User: The target is a truncated hemoglobin from Cyclobacteriaceae: MNEFQTVYQAIGEEKIKELAKYFYEGVAQNEALRALYPSDLEAAEERLFLFLLQVFGGPTTYSEQRGHPRLRMRHLEWAIDDNMRNHWLSTMFTAMDKISVEQNIKELMMSYFVKVANHMINQ

The starting binder is this nanobody: QLQLVESGGGLVQAGGSMRLSCAASGSVQSLFSGWHRQAPGKQRELVAAILDAVTVVDDSVKGRFTISRDNTKNTVYLQMNSLKVEDTAVYYCARITKRSGNYSYWGQGTQVTVSS

Advisor: Every structure and outcome here is a prediction, with no binding measurements behind it.

User: Numbering sequentially along each chain, what does the binder mutation V to Y at position 54, in CDR2, do?

Advisor: Predicted binding is essentially unchanged, so the starting design remains the parent. V54 rests against the target's M110. Tyrosine keeps that contact, reaches Q103 and hydrogen-bonds to D97 and K106. These polar groups may be just as well satisfied by water.

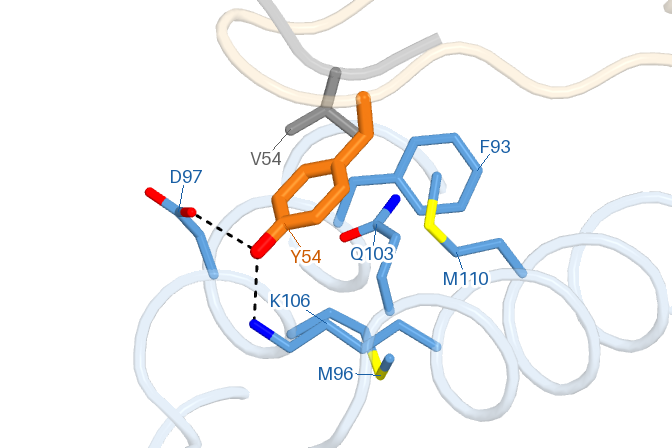
V to Y at position 54, with the old side chain gray, the new one orange and target residues, including D97, K106 and M110, blue. Dashes in these pictures mark polar contacts in a single prediction; the text follows the consensus of the predictions, so the two can differ.

User: How about G to L at position 101, in CDR3?

Advisor: It underperforms the parent in silico. The backbone keeps its hydrogen bond to target H87 and adds one to N30, but binder F32, L51 and D58 lose packing on target L89, S90 and V114, respectively. Accommodating leucine may disturb the fit elsewhere.

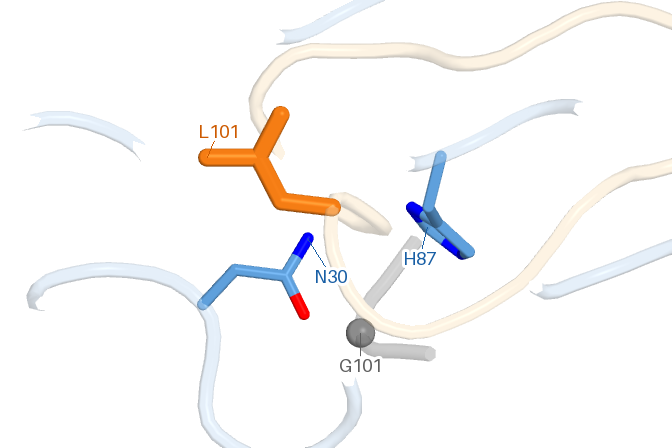
G to L at position 101 near target N30 and H87, with the old binder overlaid on the new pose.

User: And Y to H at position 103, in the same loop?

Advisor: Predicted binding stays about level, and the parent stands. Binder positions 101 and 103 lose backbone hydrogen bonds to target H87, and S104 loses one to target N83, suggesting that these bonds are dispensable.

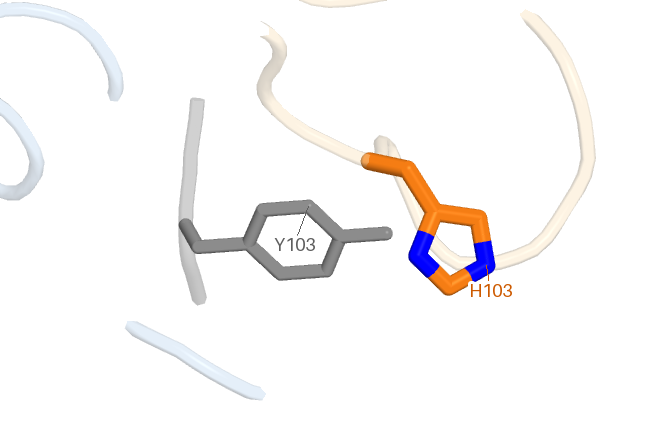
Y to H at position 103, with the old binder overlaid on the new pose.

User: What if F to L at position 32, in CDR1, comes with L to K at position 51, in CDR2?

Advisor: Predicted binding is about the same, and neither mutation is kept. In the parent, both residues lie against target S90 and F93, with F32 also covering N86 and L89. The variant docks differently: L32 meets target E107 and L108, while K51 forms a salt bridge with E107. It therefore says little about what the original site tolerates.

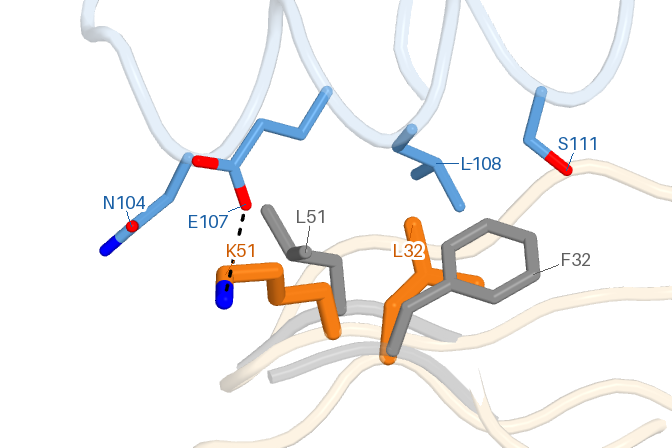
F to L at position 32 and L to K at position 51 in the new pose, near target N104, E107 and L108.

User: What about F to R at position 32 with L to V at position 51?

Advisor: Predicted binding is greatly reduced. No reliable docking arrangement emerges, so new contacts cannot be assigned. Burying a charge beside target L89 and F93 could be costly, but the trial does not separate the mutations.

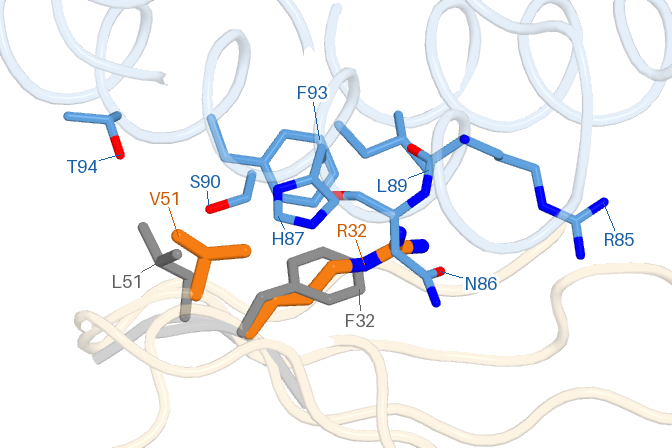
F to R at position 32 and L to V at position 51, overlaid on the parent's pose near target L89, S90 and F93.

User: How does V to A at position 56, in CDR2, fare?

Advisor: It outperforms the parent in silico and takes its place. Valine touches target F93, M110, S111 and V114, whereas alanine keeps only the first two. However, binder A49 and V54 now reach F93, and A53 gains a backbone hydrogen bond to target Q103. The smaller side chain seems to let CDR2 settle closer.

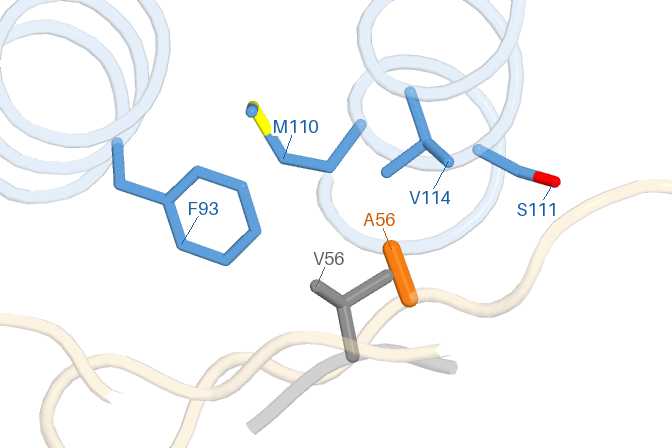
V to A at position 56, with target F93, M110, S111 and V114.

User: What comes of F to Y at position 32?

Advisor: There is no real change in predicted binding, so F32 stays. Tyrosine preserves the packing on target N86, L89 and S90 but loses F93. A similar aromatic ring apparently does much the same job.

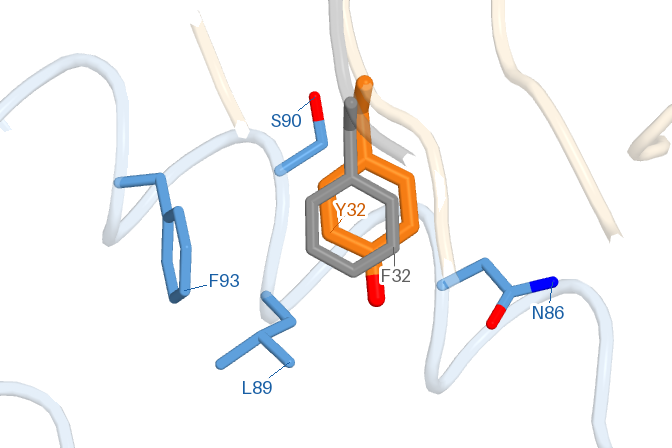
F to Y at position 32, with target N86, L89, S90 and F93.

User: And V to Y at position 57, in CDR2?

Advisor: It roughly matches the parent in silico and is not adopted. V57 makes a backbone hydrogen bond to target S111, while tyrosine only grazes S111 and V114. The ring seems to find little to rest on.

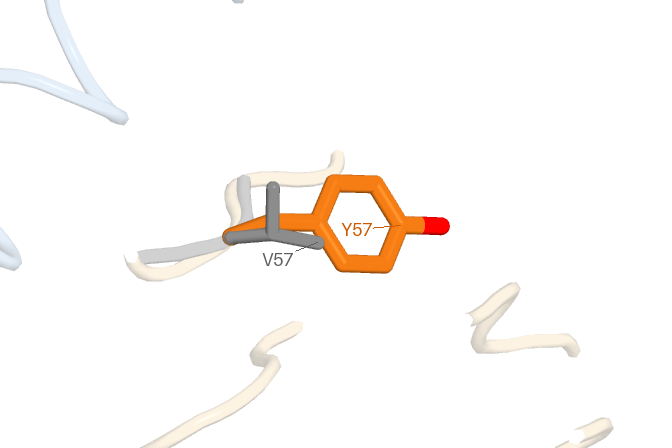
A close view of V to Y at position 57.

User: How about F to N at position 32 with S to Q at position 104, in CDR3?

Advisor: The pair underperforms by a wide margin in silico. N32 merely brushes target F93, giving up the ring's broad packing. S104 hydrogen-bonds to target N83 and N86, whereas the longer Q104 has no lasting partner. Either loss could matter.

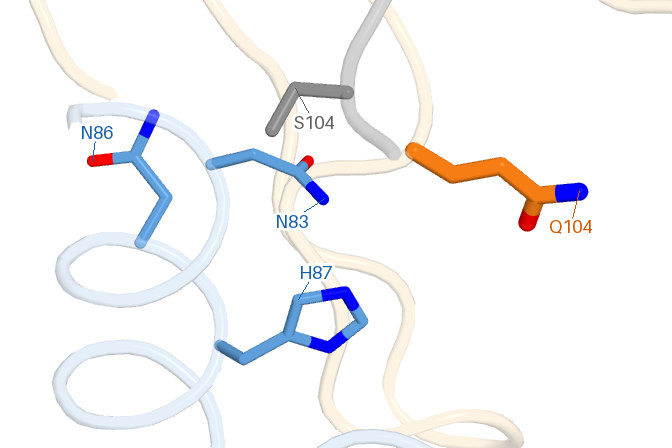
S to Q at position 104, with target N83, N86 and H87.

User: What does N to Y at position 102, in CDR3, do?

Advisor: Predicted binding is improved, and Y102 joins A56 in the parent. Asparagine touches target A32, while tyrosine lies against Q29 and N30, and binder I96 gains contact with target S90. The added packing appears to outweigh three lost backbone hydrogen bonds to target H87 and N83.

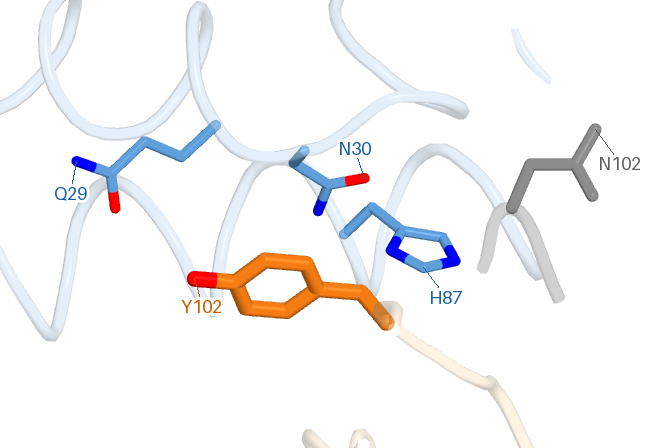
N to Y at position 102 in the new pose, near target Q29, N30 and H87.

User: And L to T at position 51?

Advisor: This mutation reduces predicted binding. Leucine now spans target F93 and T94, but threonine reaches only F93, and binder A49 and V54 lose their hold on that ring. A short side chain branching near the backbone may unsettle CDR2.

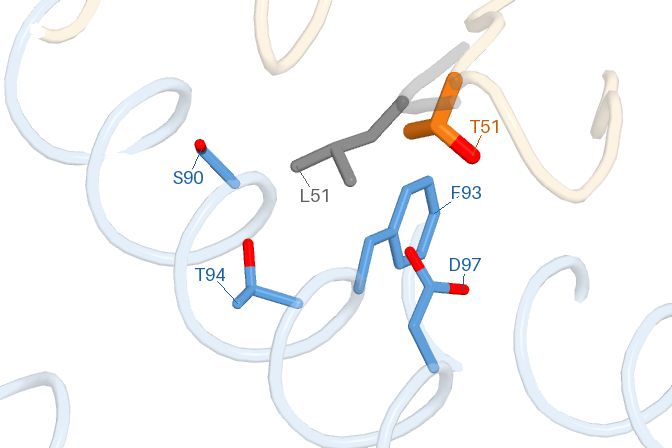
L to T at position 51, with target S90, F93, T94 and D97.

User: What about A to L at position 49 with T to Y at position 55, both in CDR2?

Advisor: Together they underperform in silico. Position 49 switches from target F93 to L89, and position 55 loses its faint contact with target F93 and M110. Binder F32 comes away from L89 and F93, possibly crowded by the leucine, though neither mutation is tested alone.

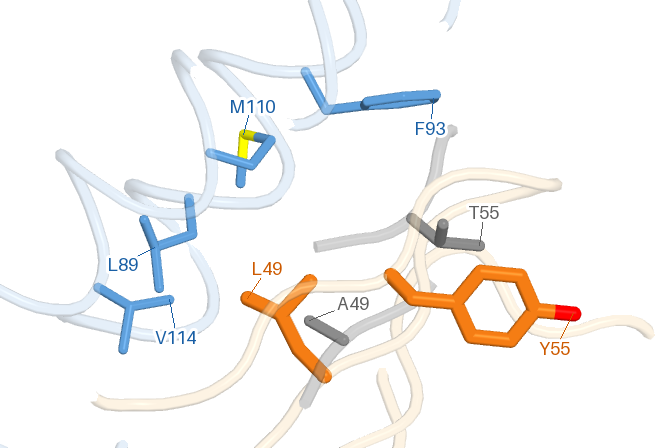
A to L at position 49 and T to Y at position 55, with target L89, F93, M110 and V114.

User: Suppose I to V at position 50, in CDR2, accompanies Y to H at position 102?

Advisor: Predicted binding is reduced. Either residue at position 50 only skims target F93. Histidine trades tyrosine's packing on target Q29 and N30 for E31 and A32, and binder I96 leaves target S90. That points tentatively to position 102, although V50 could affect the nanobody's own packing.

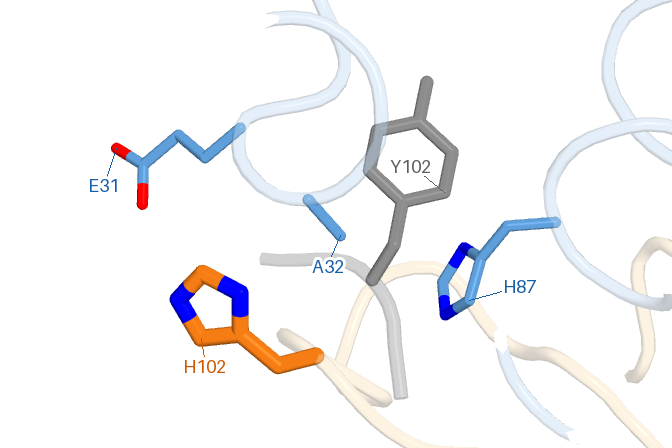
Y to H at position 102 in the new pose, near target E31, A32 and H87.

User: What happens with A to V at position 56?

Advisor: Restoring valine reduces predicted binding. It touches target F93, S111 and V114 as well as alanine's current partner, M110, but binder A49, L51 and V54 lose target F93, T94 and D97, respectively. This supports the idea that bulk here holds neighboring residues away.

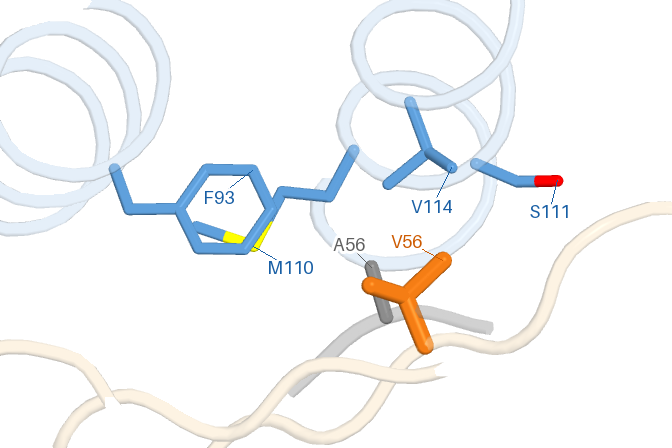
A to V at position 56, with target F93, M110, S111 and V114.

User: And F to V at position 32?

Advisor: Predicted binding is sharply reduced. Valine retains target S90 and F93 but not N86 or L89. With only one mutation involved, this suggests that hydrophobicity alone is insufficient in this pose and that the ring's reach matters.

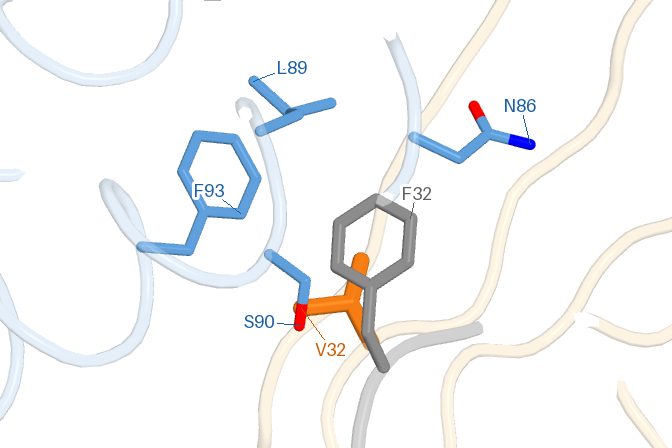
F to V at position 32, with target N86, L89, S90 and F93.

User: How does L to N at position 51 compare?

Advisor: It about ties in silico, so the parent keeps L51. Asparagine holds target F93, loses T94 and hydrogen-bonds to D97. Binder D52 also no longer sits close to the like-charged D97. These polar changes may repay the lost packing, a compensation not seen with threonine.

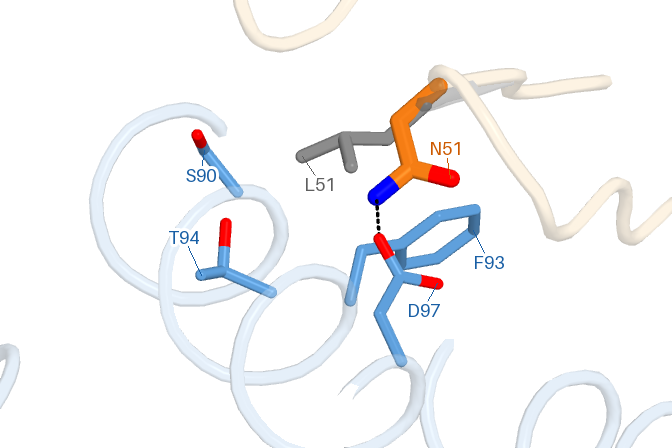
L to N at position 51, with target S90, F93, T94 and D97.

User: What about A to Q at position 94 with Y to Q at position 102, both in CDR3?

Advisor: This variant heavily underperforms in silico. Position 94 stays marginal to the interface, while position 102 leaves target Q29 and N30 for G26, S90 and T94. The binder shifts, taking F32 off target N86, L89 and S90. Which mutation drives the shift is unresolved.

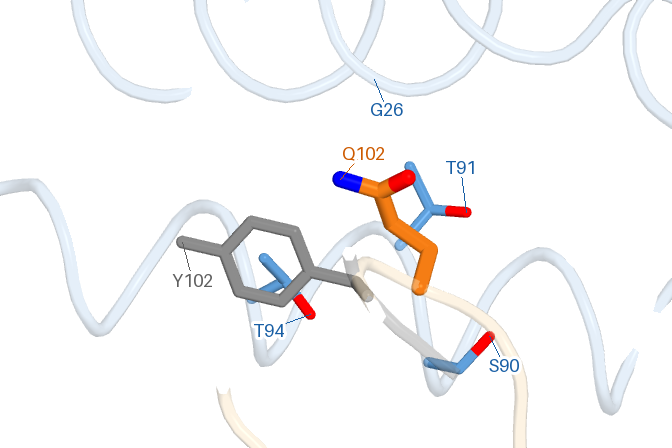
Y to Q at position 102 in the new pose, near target G26, S90 and T94.

User: And F to H at position 32 with A to L at position 53, in CDR2?

Advisor: The result is a large reduction in predicted binding. Position 53 has only glancing contact with target Q103 either way, while H32 keeps none of phenylalanine's packing. The smaller, more polar ring is a plausible cause, but L53 may contribute.

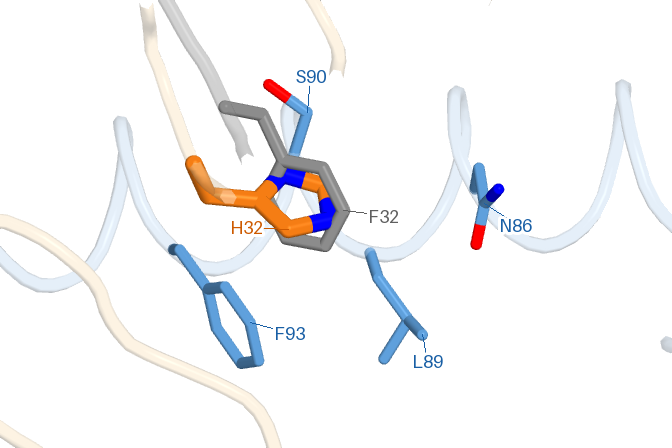
F to H at position 32, with target N86, L89, S90 and F93.

User: How about V to L at position 54 with G to Q at position 101?

Advisor: Predicted binding is improved, and both mutations are kept. Valine touches target F93 and D97, whereas leucine nestles among F93, M96, K106, E107 and M110, where the ring and methionines suit a nonpolar side chain. G101 has no stable contact in the parent, but glutamine rests on target E31 and hydrogen-bonds to the backbone of Q29 and E31. Either mutation, or both, could supply the gain.

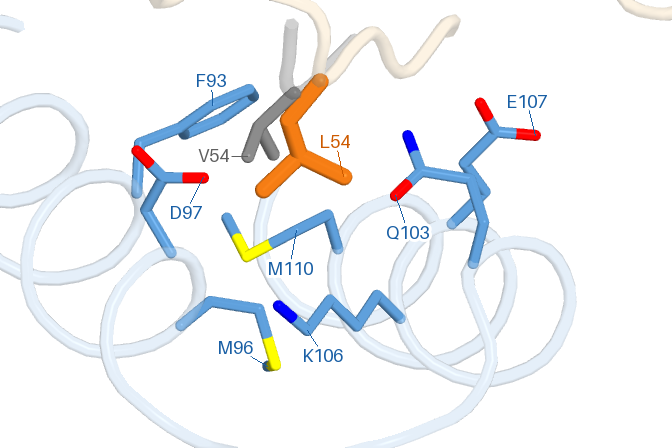
V to L at position 54, with target residues including F93, M96, K106 and M110.

User: Which design is best overall?

Advisor: The one carrying L54, A56, Q101 and Y102, which far outperforms the start in silico and has a confidently predicted interface: QLQLVESGGGLVQAGGSMRLSCAASGSVQSLFSGWHRQAPGKQRELVAAILDALTAVDDSVKGRFTISRDNTKNTVYLQMNSLKVEDTAVYYCARITKRSQYYSYWGQGTQVTVSS

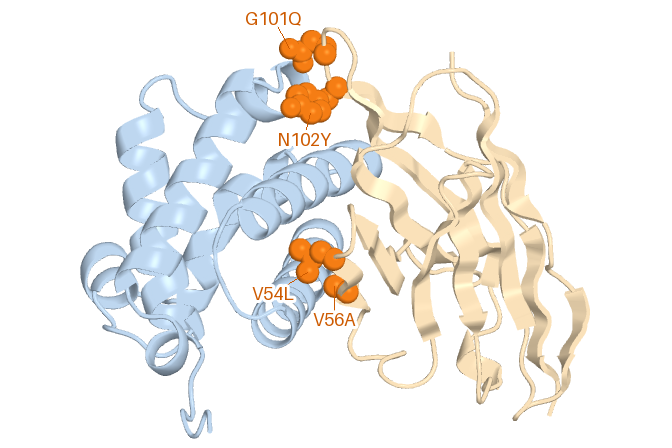
The final complex, with the target pale blue, the binder pale orange and side chains that differ from the start as orange spheres.

User: What does this target want from a binder?

Advisor: The predictions favor close packing around target F93. In this pose, that means phenylalanine or tyrosine at binder position 32, covering target N86, L89 and S90, and a small alanine at 56, facing target M110. Leucine or asparagine serves at binder position 51. Tyrosine is favored at 102, against target Q29 and N30, while nonpolar L54 and hydrogen-bonding Q101 are supported only as a pair.

Polar contacts complete the modelled interface: binder H36 bonds to target R85 and N86, binder R44 pairs with target D82, and binder S104 and W106 bond to target N83. No trial isolates their contributions.

The predictions disfavor valine at binder positions 32 and 56, threonine at 51 and leucine at 101. Paired mutations also cast doubt on strongly polar residues at 32, bulk at 49 and replacing Y102. They favor side chains that let their neighbors fit, since extra contacts at one position can cost more elsewhere.